Reading a nanobody interface with ribosomal protein uL22c

The target is uL22c, a protein of the large chloroplast ribosomal subunit in the diatom Nitzschia. The site is a mostly helical surface that mixes aromatic, aliphatic and polar side chains, with a strand at its edge. Every structure and outcome here is a prediction, and none draws on measured binding.

Target sequence: MKKLKKSTFTIKYIKMSPYKLRRVANQLKNCSYKQALKILEFSSYRAAFPLWKTLNSFVSNIIYQQNIKVDNIFIEQIFINEGPKQKKFRIASRGRIHKILKSTSHITMTLKYNI

Starting nanobody: QVQLVETGGGSVQAGDSLTLSCAASERTFDLILMGWYRQVPGKEREPVAALYSVFRITNYADSVEGRFTISRDNAKNTMYLRMSSLKPEDTAVYYCAAITLRSFYELKQYWGQGTQVTVSS

Folding the sequences together gives this model.
Amino acid sequence: MKKLKKSTFTIKYIKMSPYKLRRVANQLKNCSYKQALKILEFSSYRAAFPLWKTLNSFVSNIIYQQNIKVDNIFIEQIFINEGPKQKKFRIASRGRIHKILKSTSHITMTLKYNI
Amino acid sequence: QVQLVETGGGSVQAGDSLTLSCAASERTFDLILMGWYRQVPGKEREPVAALYSVFRITNYADSVEGRFTISRDNAKNTMYLRMSSLKPEDTAVYYCAAITLRSFYELKQYWGQGTQVTVSS
């Protein structure tokens, strides 16, 4: 009999606003790994790339730890939390330095799979 | 296409140290994970230690945590497993493994040939 397992993973400090990530991430809820890859491939939003990297890193962890096939992996939950603002400095007109705050985000996924 | 070659195995006494090396034949820019498994005859392979390139996170099996250290030298394209305080139950064939992105849809796992580690009482 196969056992159902869930694993929750978080990656912090992604250099993109939570709003931009959420618009793509919300499409991935309750998708299989393969369905999620198709959504990410055909998305025109820039947020698709960091989500693709993150998804594959979490899936790779499961493959390594559990020795399972990728077809058995489902995204049960995904959410984006706001991370700390990152300070950036830009040289403005006439040599002045302006501080710019860039958003960061934390991506959390719960992946469901059978062993 | 990627070939992994393990070296550094051998026979040692309990309490000794060994360092395993895993050299990759080609540079991989899409590397997601490198790690070590081990296998005792008659049992399934078990994970030992892994290094996640994208996030630079290490994971260890409970049985080896505190005793083993995984590291990588990107300039030499080589991963190391420093094993200290070895026990007879660490006796196994140790395999290097890598997971890379071959395409948008494909994760590919590669294995080395294995290197024997034997720890005597």
């Amino acid at each position: 009999m196969k056992k159902l397992k869930k694993s929750t993973f978080t990656i912090k400090y992604i250099k993109m606003s939570p709003y931009k990530l959420r618009r793509v991430a919300n499409q991935l809820k309750n998708c299989s790994y393969k369905q999620a890859l198709k959504i990410l491939e055909f998305s025109s939003y820039r947020a698709a790339f960091p989500l693709w990297k993150t998804l594959n890193s979490f899936v790779s962890n499961i493959i390594y730890q559990q020795n399972i096939k990728v077809d058995n992996i489902f995204i049960e939950q995904i959410f984006i939390n706001e991370g700390p603002k990152q300070k950036k400095f830009r040289i403005a007109s006439r040599g002045r330095i302006h501080k710019i705050l860039k958003s960061t985000s934390h991506i959390t996924m719960t992946l469901k799979y059978n062993i | 296409q990627v070939q992994l070659v393990e070296t550094g195995g051998g026979s040692v006494q309990a309490g000794d140290s060994l360092t395993l090396s895993c050299a990759a034949s080609e540079r991989t820019f899409d590397l997601i994970l490198m790690g070590w498994y081990r296998q005792v005859p008659g049992k399934e392979r078990e994970p030992v230690a892994a290094l996640y390139s994208v996030f630079r996170i290490t994971n260890y099996a409970d049985s080896v945590e505190g005793r083993f250290t995984i590291s990588r030298d990107n300039a030499k394209n080589t991963m190391y497993l420093r094993m200290s305080s070895l026990k007879p139950e660490d006796t196994a064939v140790y395999y290097c493994a890598a997971i890379t992105l071959r395409s948008f849809y494909e994760l590919k796992q590669y294995w080395g040939q294995g290197t024997q580690v034997t720890v005597s009482s």

Residues are numbered sequentially along each chain, not by an antibody scheme. At the outset, the nanobody's framework gathers around target Y64, CDR1 reaches target S60 and Y64, CDR2 lies near target K53 to N61, and CDR3 spans target L37 to I63. Each variant is made from the running best, initially this nanobody, and compared with it.

Binder E106, in CDR3, has no lasting contact with the target. Is E106D predicted to enhance affinity, reduce it or leave it alone? It is predicted to reduce it, and the variant cannot be placed reliably on the target. The contacts do not explain this, though a shorter side chain might disturb the loop's shape.

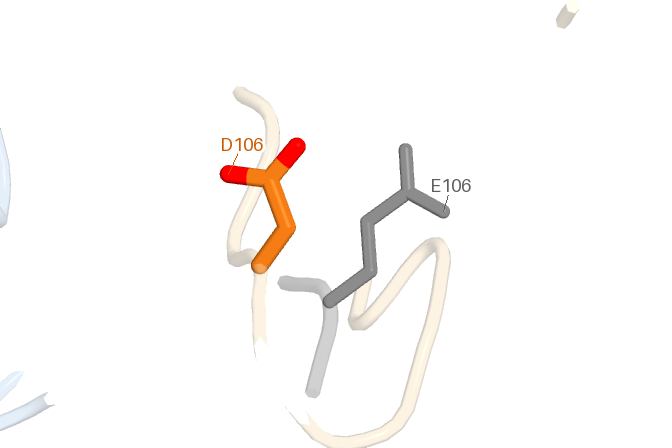
E106D, with no target residue near enough to draw; close-ups show the old side chain in gray, the new in orange and target residues in blue. Each close-up shows one of several predicted models, with close polar atoms joined by dashes; only those that persist from model to model count as bonds in the text.

Assume I32V is introduced in CDR1, where the isoleucine only grazes target N56, S57 and S60. Is binding predicted to drop? No, it is predicted to stay level, and the substitution is not kept. Valine grazes the same residues, while binder L107 gains target Y33 and binder Y105 loses target L37. The missing carbon probably contributed little.

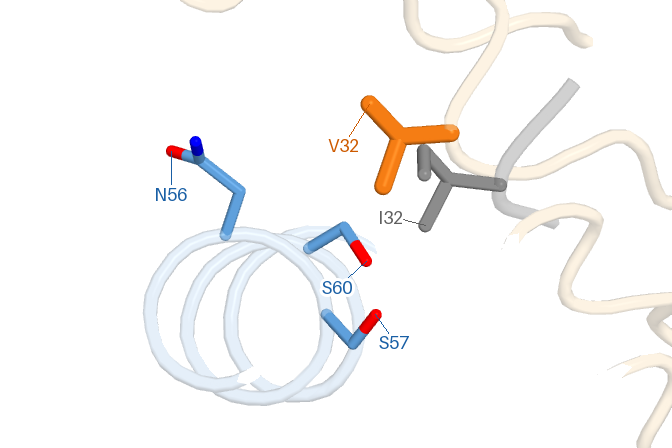
I32V beside target N56, S57 and S60.

Binder Y52, in CDR2, rests against target N61 and hydrogen-bonds to it. Does Y52R outperform the running best in predicted binding? No, it underperforms, and its position on the target becomes uncertain. Arginine can donate hydrogen bonds, but it may be too long for this spot, and its charge may be unwelcome on a lysine-rich target.

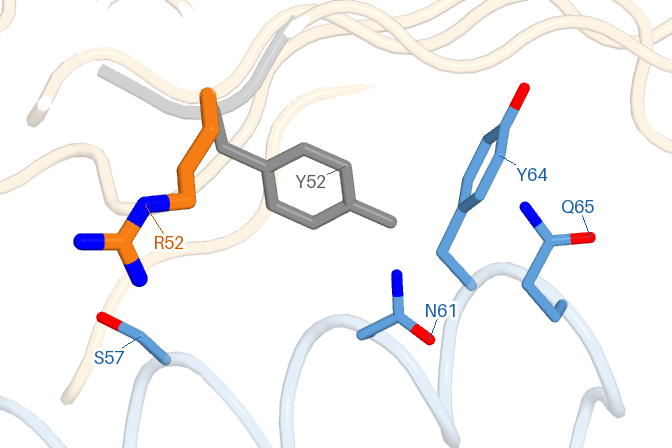
Y52R laid onto the earlier design's pose, with target S57, N61, Y64 and Q65.

Binder Y105, in CDR3, lies against target L37, K38 and E41 and hydrogen-bonds to that glutamate. How would you categorise Y105F? The prediction is affinity-reducing, with no dependable binding arrangement. Only the hydroxyl is removed, which suggests that its bond to the carboxylate helps anchor the loop.

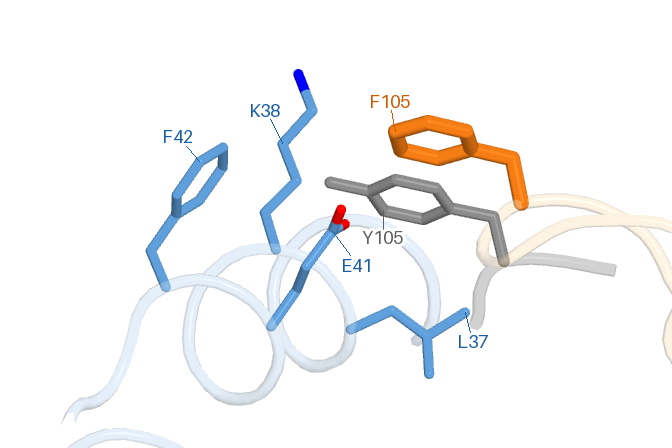
Y105F with target L37, K38, E41 and F42.

Suppose Y52L replaces the tyrosine that touches and hydrogen-bonds to target N61. Is binding predicted to fall? No, it is predicted to rise sharply, and this becomes the running best. Leucine still touches target N61, without the hydrogen bond. That bond is evidently dispensable, and a side chain shorter than tyrosine or arginine may let CDR2 settle better against the helix.

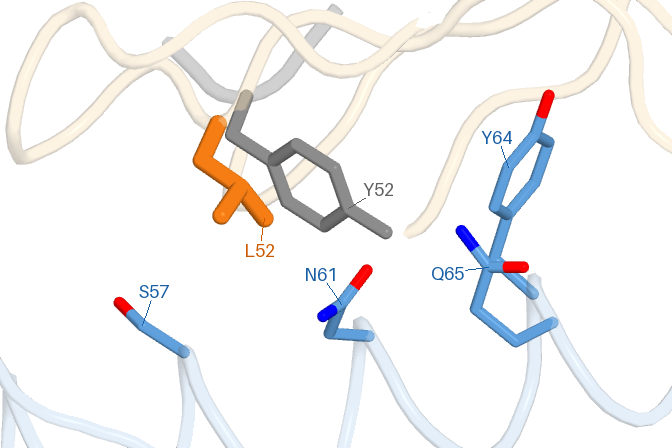
Y52L with target S57, N61, Y64 and Q65.

Binder F55, in CDR2, sits against target I11, K53, T54 and S57. Does F55Y beat the running best in modelled binding? No, they perform alike, so phenylalanine stays. Tyrosine trades target K53 for I14 and adds a hydrogen bond to target T54. The shared ring probably does the work, since a new hydrogen bond often only repays the cost of displacing water.

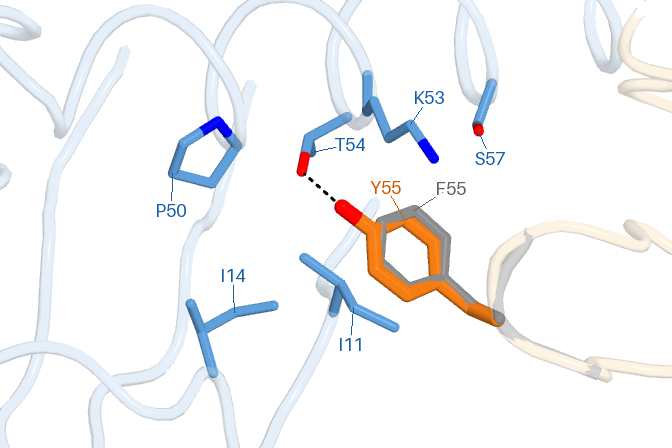
F55Y with target I11, I14, P50, K53, T54 and S57.

Binder L33, in CDR1, contacts target S60 and Y64, while binder I57, in CDR2, just brushes target I11. Is L33T+I57V expected to enhance affinity, reduce it or be neutral? It is expected to reduce it greatly, and no trustworthy pose emerges. A short, polar threonine could leave a gap beside the target's tyrosine, but the two substitutions cannot be judged separately.

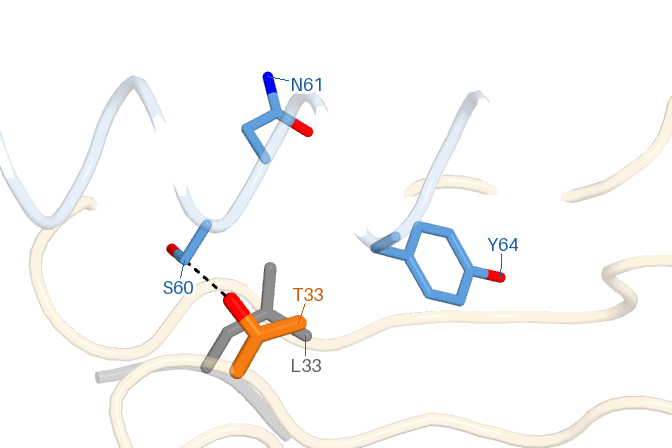
L33T with target S60, N61 and Y64.

Assume F55D replaces the ring that meets target I11, K53, T54 and S57. Is binding predicted to drop? Yes, it is. Aspartate retains only target I11, and new contacts from binder I32 to target N56 and binder V54 to target S57 do not compensate. Despite the nearby lysine, this patch seems to favor a broad ring over a negative charge.

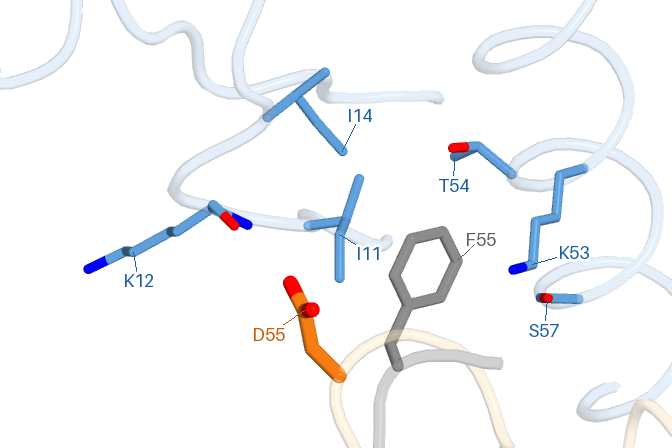
F55D with target I11, K12, I14, K53, T54 and S57.

Binder A50, in CDR2, nestles against target Y64. Does A50M outperform the running best in predicted binding? No, it underperforms. Methionine still touches the tyrosine, but binder L52 loses target N61 and binder F104 loses target L40. The extra bulk may nudge the partners apart.

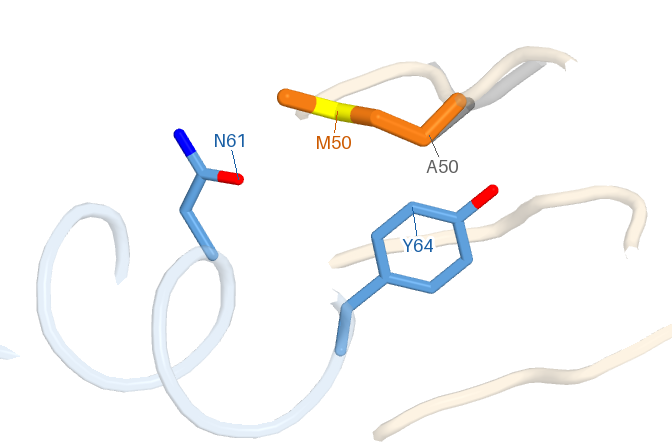
A50M with target N61 and Y64.

Binder L33 touches target S60 and Y64. Binder F104, in CDR3, contacts target L40, E41 and W52, with a backbone hydrogen bond to that tryptophan. Which category fits L33H+F104M? It is predicted to be strongly affinity-reducing, and the complex cannot be modelled with confidence. A polar ring may fit poorly in leucine's place, although the methionine could also contribute.

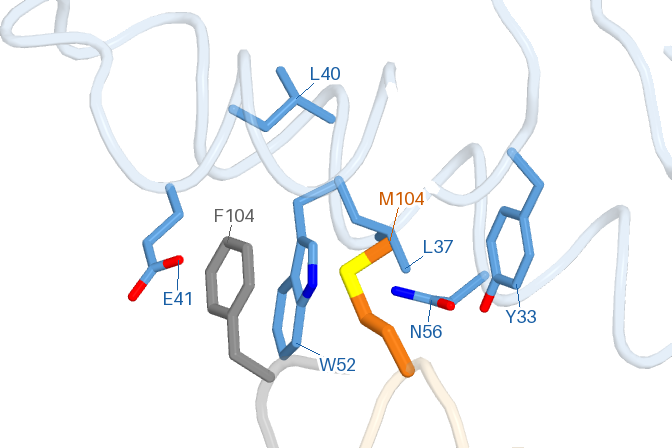
F104M laid onto the earlier design's pose, with target Y33, L37, L40, E41, W52 and N56.

Suppose V54F is introduced in CDR2, where valine leans on target K53. Is binding predicted to weaken? No, it is predicted to strengthen, making Y52L+V54F the running best. Phenylalanine keeps target K53 and reaches target W52. Binder I32 shifts from target S57 to N56, binder L101 loses target N56, and binder F104 loses target L40. Covering both the tryptophan and the lysine's hydrocarbon stem plausibly outweighs those losses.

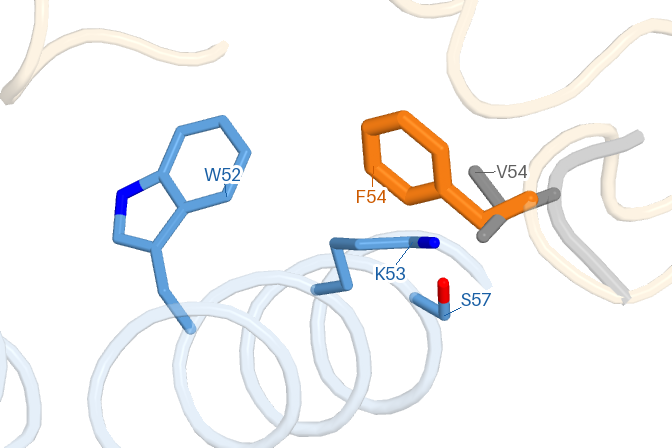
V54F with target W52, K53 and S57.

Binder L52 touches target N61. Does L52D outdo the running best in computed binding? No, they perform alike, and leucine is retained. Aspartate gives up that contact and hydrogen-bonds to target S57. Since two similarly sized but chemically different residues both serve, while tyrosine and arginine fare less well, compactness seems to matter more here than hydrophobicity.

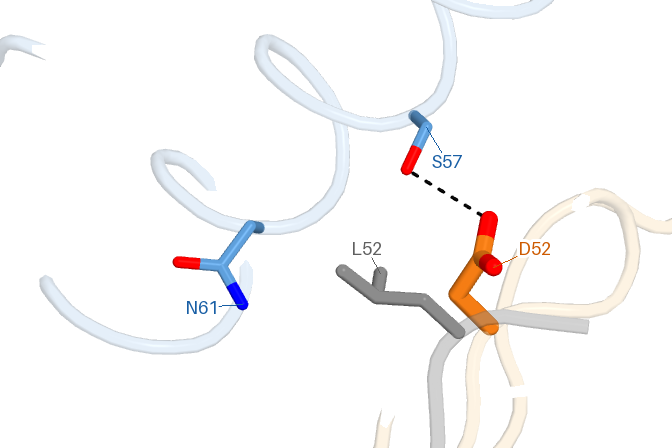
L52D with target S57 and N61.

Binder L33 still meets target S60 and Y64. How does L33F affect predicted affinity: up, down or neither? Down, by a large margin. Phenylalanine keeps those contacts and adds target N61, while binder F104 and Y105 gain contact with target L40 and E41, respectively. However, binder N59 loses its hydrogen bond to target N61, and binder L107 loses target I63. The ring probably crowds its neighbors. Together with the threonine and histidine variants, this suggests a space closely fitted to leucine.

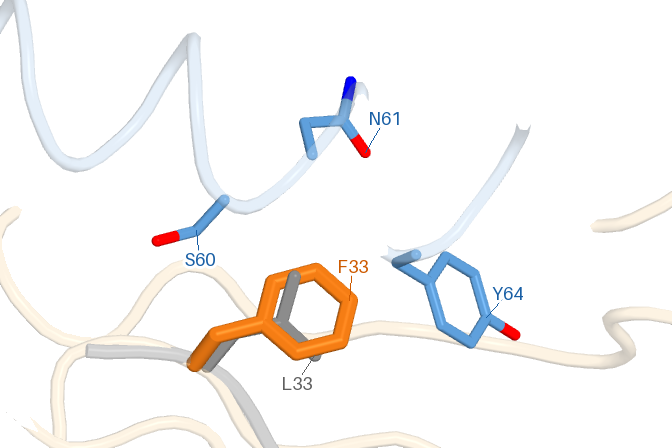
L33F with target S60, N61 and Y64.

Assume F55D is introduced now that F54 is present and binder F55 touches target I11, I14, K53, T54 and S57. Is binding predicted to drop? Yes, and steeply. Aspartate holds no steady contact, and binder N59 loses its hydrogen bond to target N61, though binder Y105 gains contact with target E41. The position again appears to need a ring.

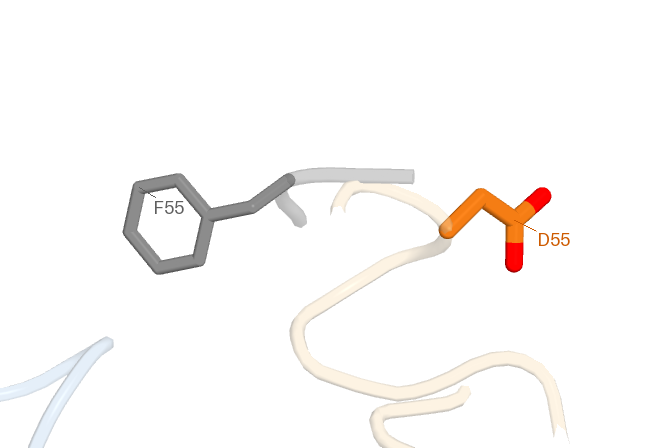
F55D, with the old binder laid onto the new pose and no target residue near enough to draw.

In CDR3, binder F104 now contacts target L37 and E41, and binder Q109 only skims target I63. Does F104I+Q109L outperform the running best in predicted binding? Yes, and both substitutions are carried forward. Isoleucine touches only target E41, leucine still skims target I63, and binder L52 gains target S57. These contacts do not readily explain the gain, and neither substitution can be credited alone.

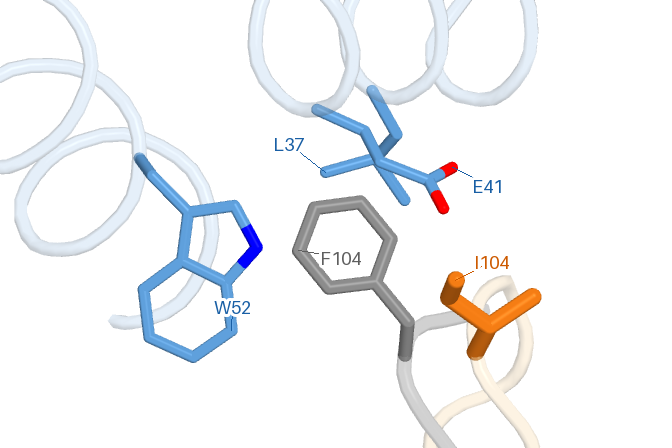
F104I with target L37, E41 and W52.

Binder I32 rests on target N56. Is I32T predicted to be affinity-enhancing, affinity-reducing or affinity-neutral? Neutral, so isoleucine stays. Threonine hydrogen-bonds to target S60 instead. Binder F55 gains target I14, while binder L52 loses target S57 and binder L107 loses target Y33. As with valine, the position seems tolerant.

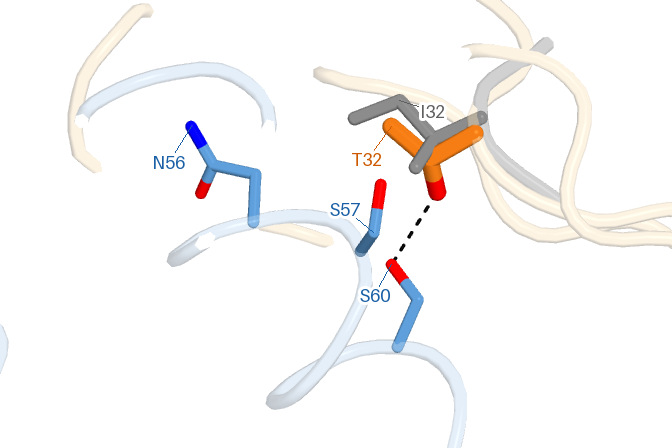
I32T with target N56, S57 and S60.

The overall best design is Y52L+V54F+F104I+Q109L. It is predicted to bind far better than the starting nanobody, and its interface is modelled with confidence.

Final nanobody: QVQLVETGGGSVQAGDSLTLSCAASERTFDLILMGWYRQVPGKEREPVAALLSFFRITNYADSVEGRFTISRDNAKNTMYLRMSSLKPEDTAVYYCAAITLRSIYELKLYWGQGTQVTVSS

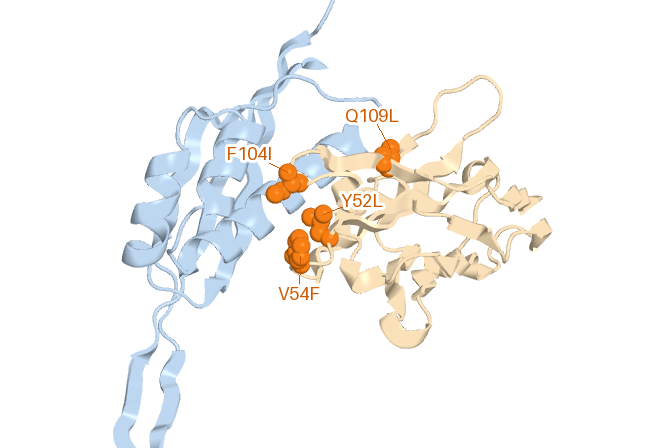
The final complex, with the target pale blue, the binder pale orange and side chains that differ from the start as orange spheres.

The predictions favor a close fit around target Y64. Binder L33, Y37, P47, A50 and I99 surround it, with backbone hydrogen bonds from binder W36, V48 and A49. Leucine is preferred at binder position 33 and the small alanine at 50, and added bulk at either is best avoided.

In CDR2, they favor a compact leucine or aspartate at binder position 52 over tyrosine or arginine. They also favor phenylalanine at 54, against target W52 and K53, and phenylalanine or tyrosine rather than aspartate at 55, over target I11, K53, T54 and S57.

In CDR3, the predictions favor keeping the hydroxyl of binder Y105 for target E41 and leaving binder E106 unshortened, while I104 and L109 are supported only as a pair. Binder position 32 accepts isoleucine, valine or threonine. Overall, well-fitted shape is favored, and an added contact or hydrogen bond does not by itself raise predicted affinity.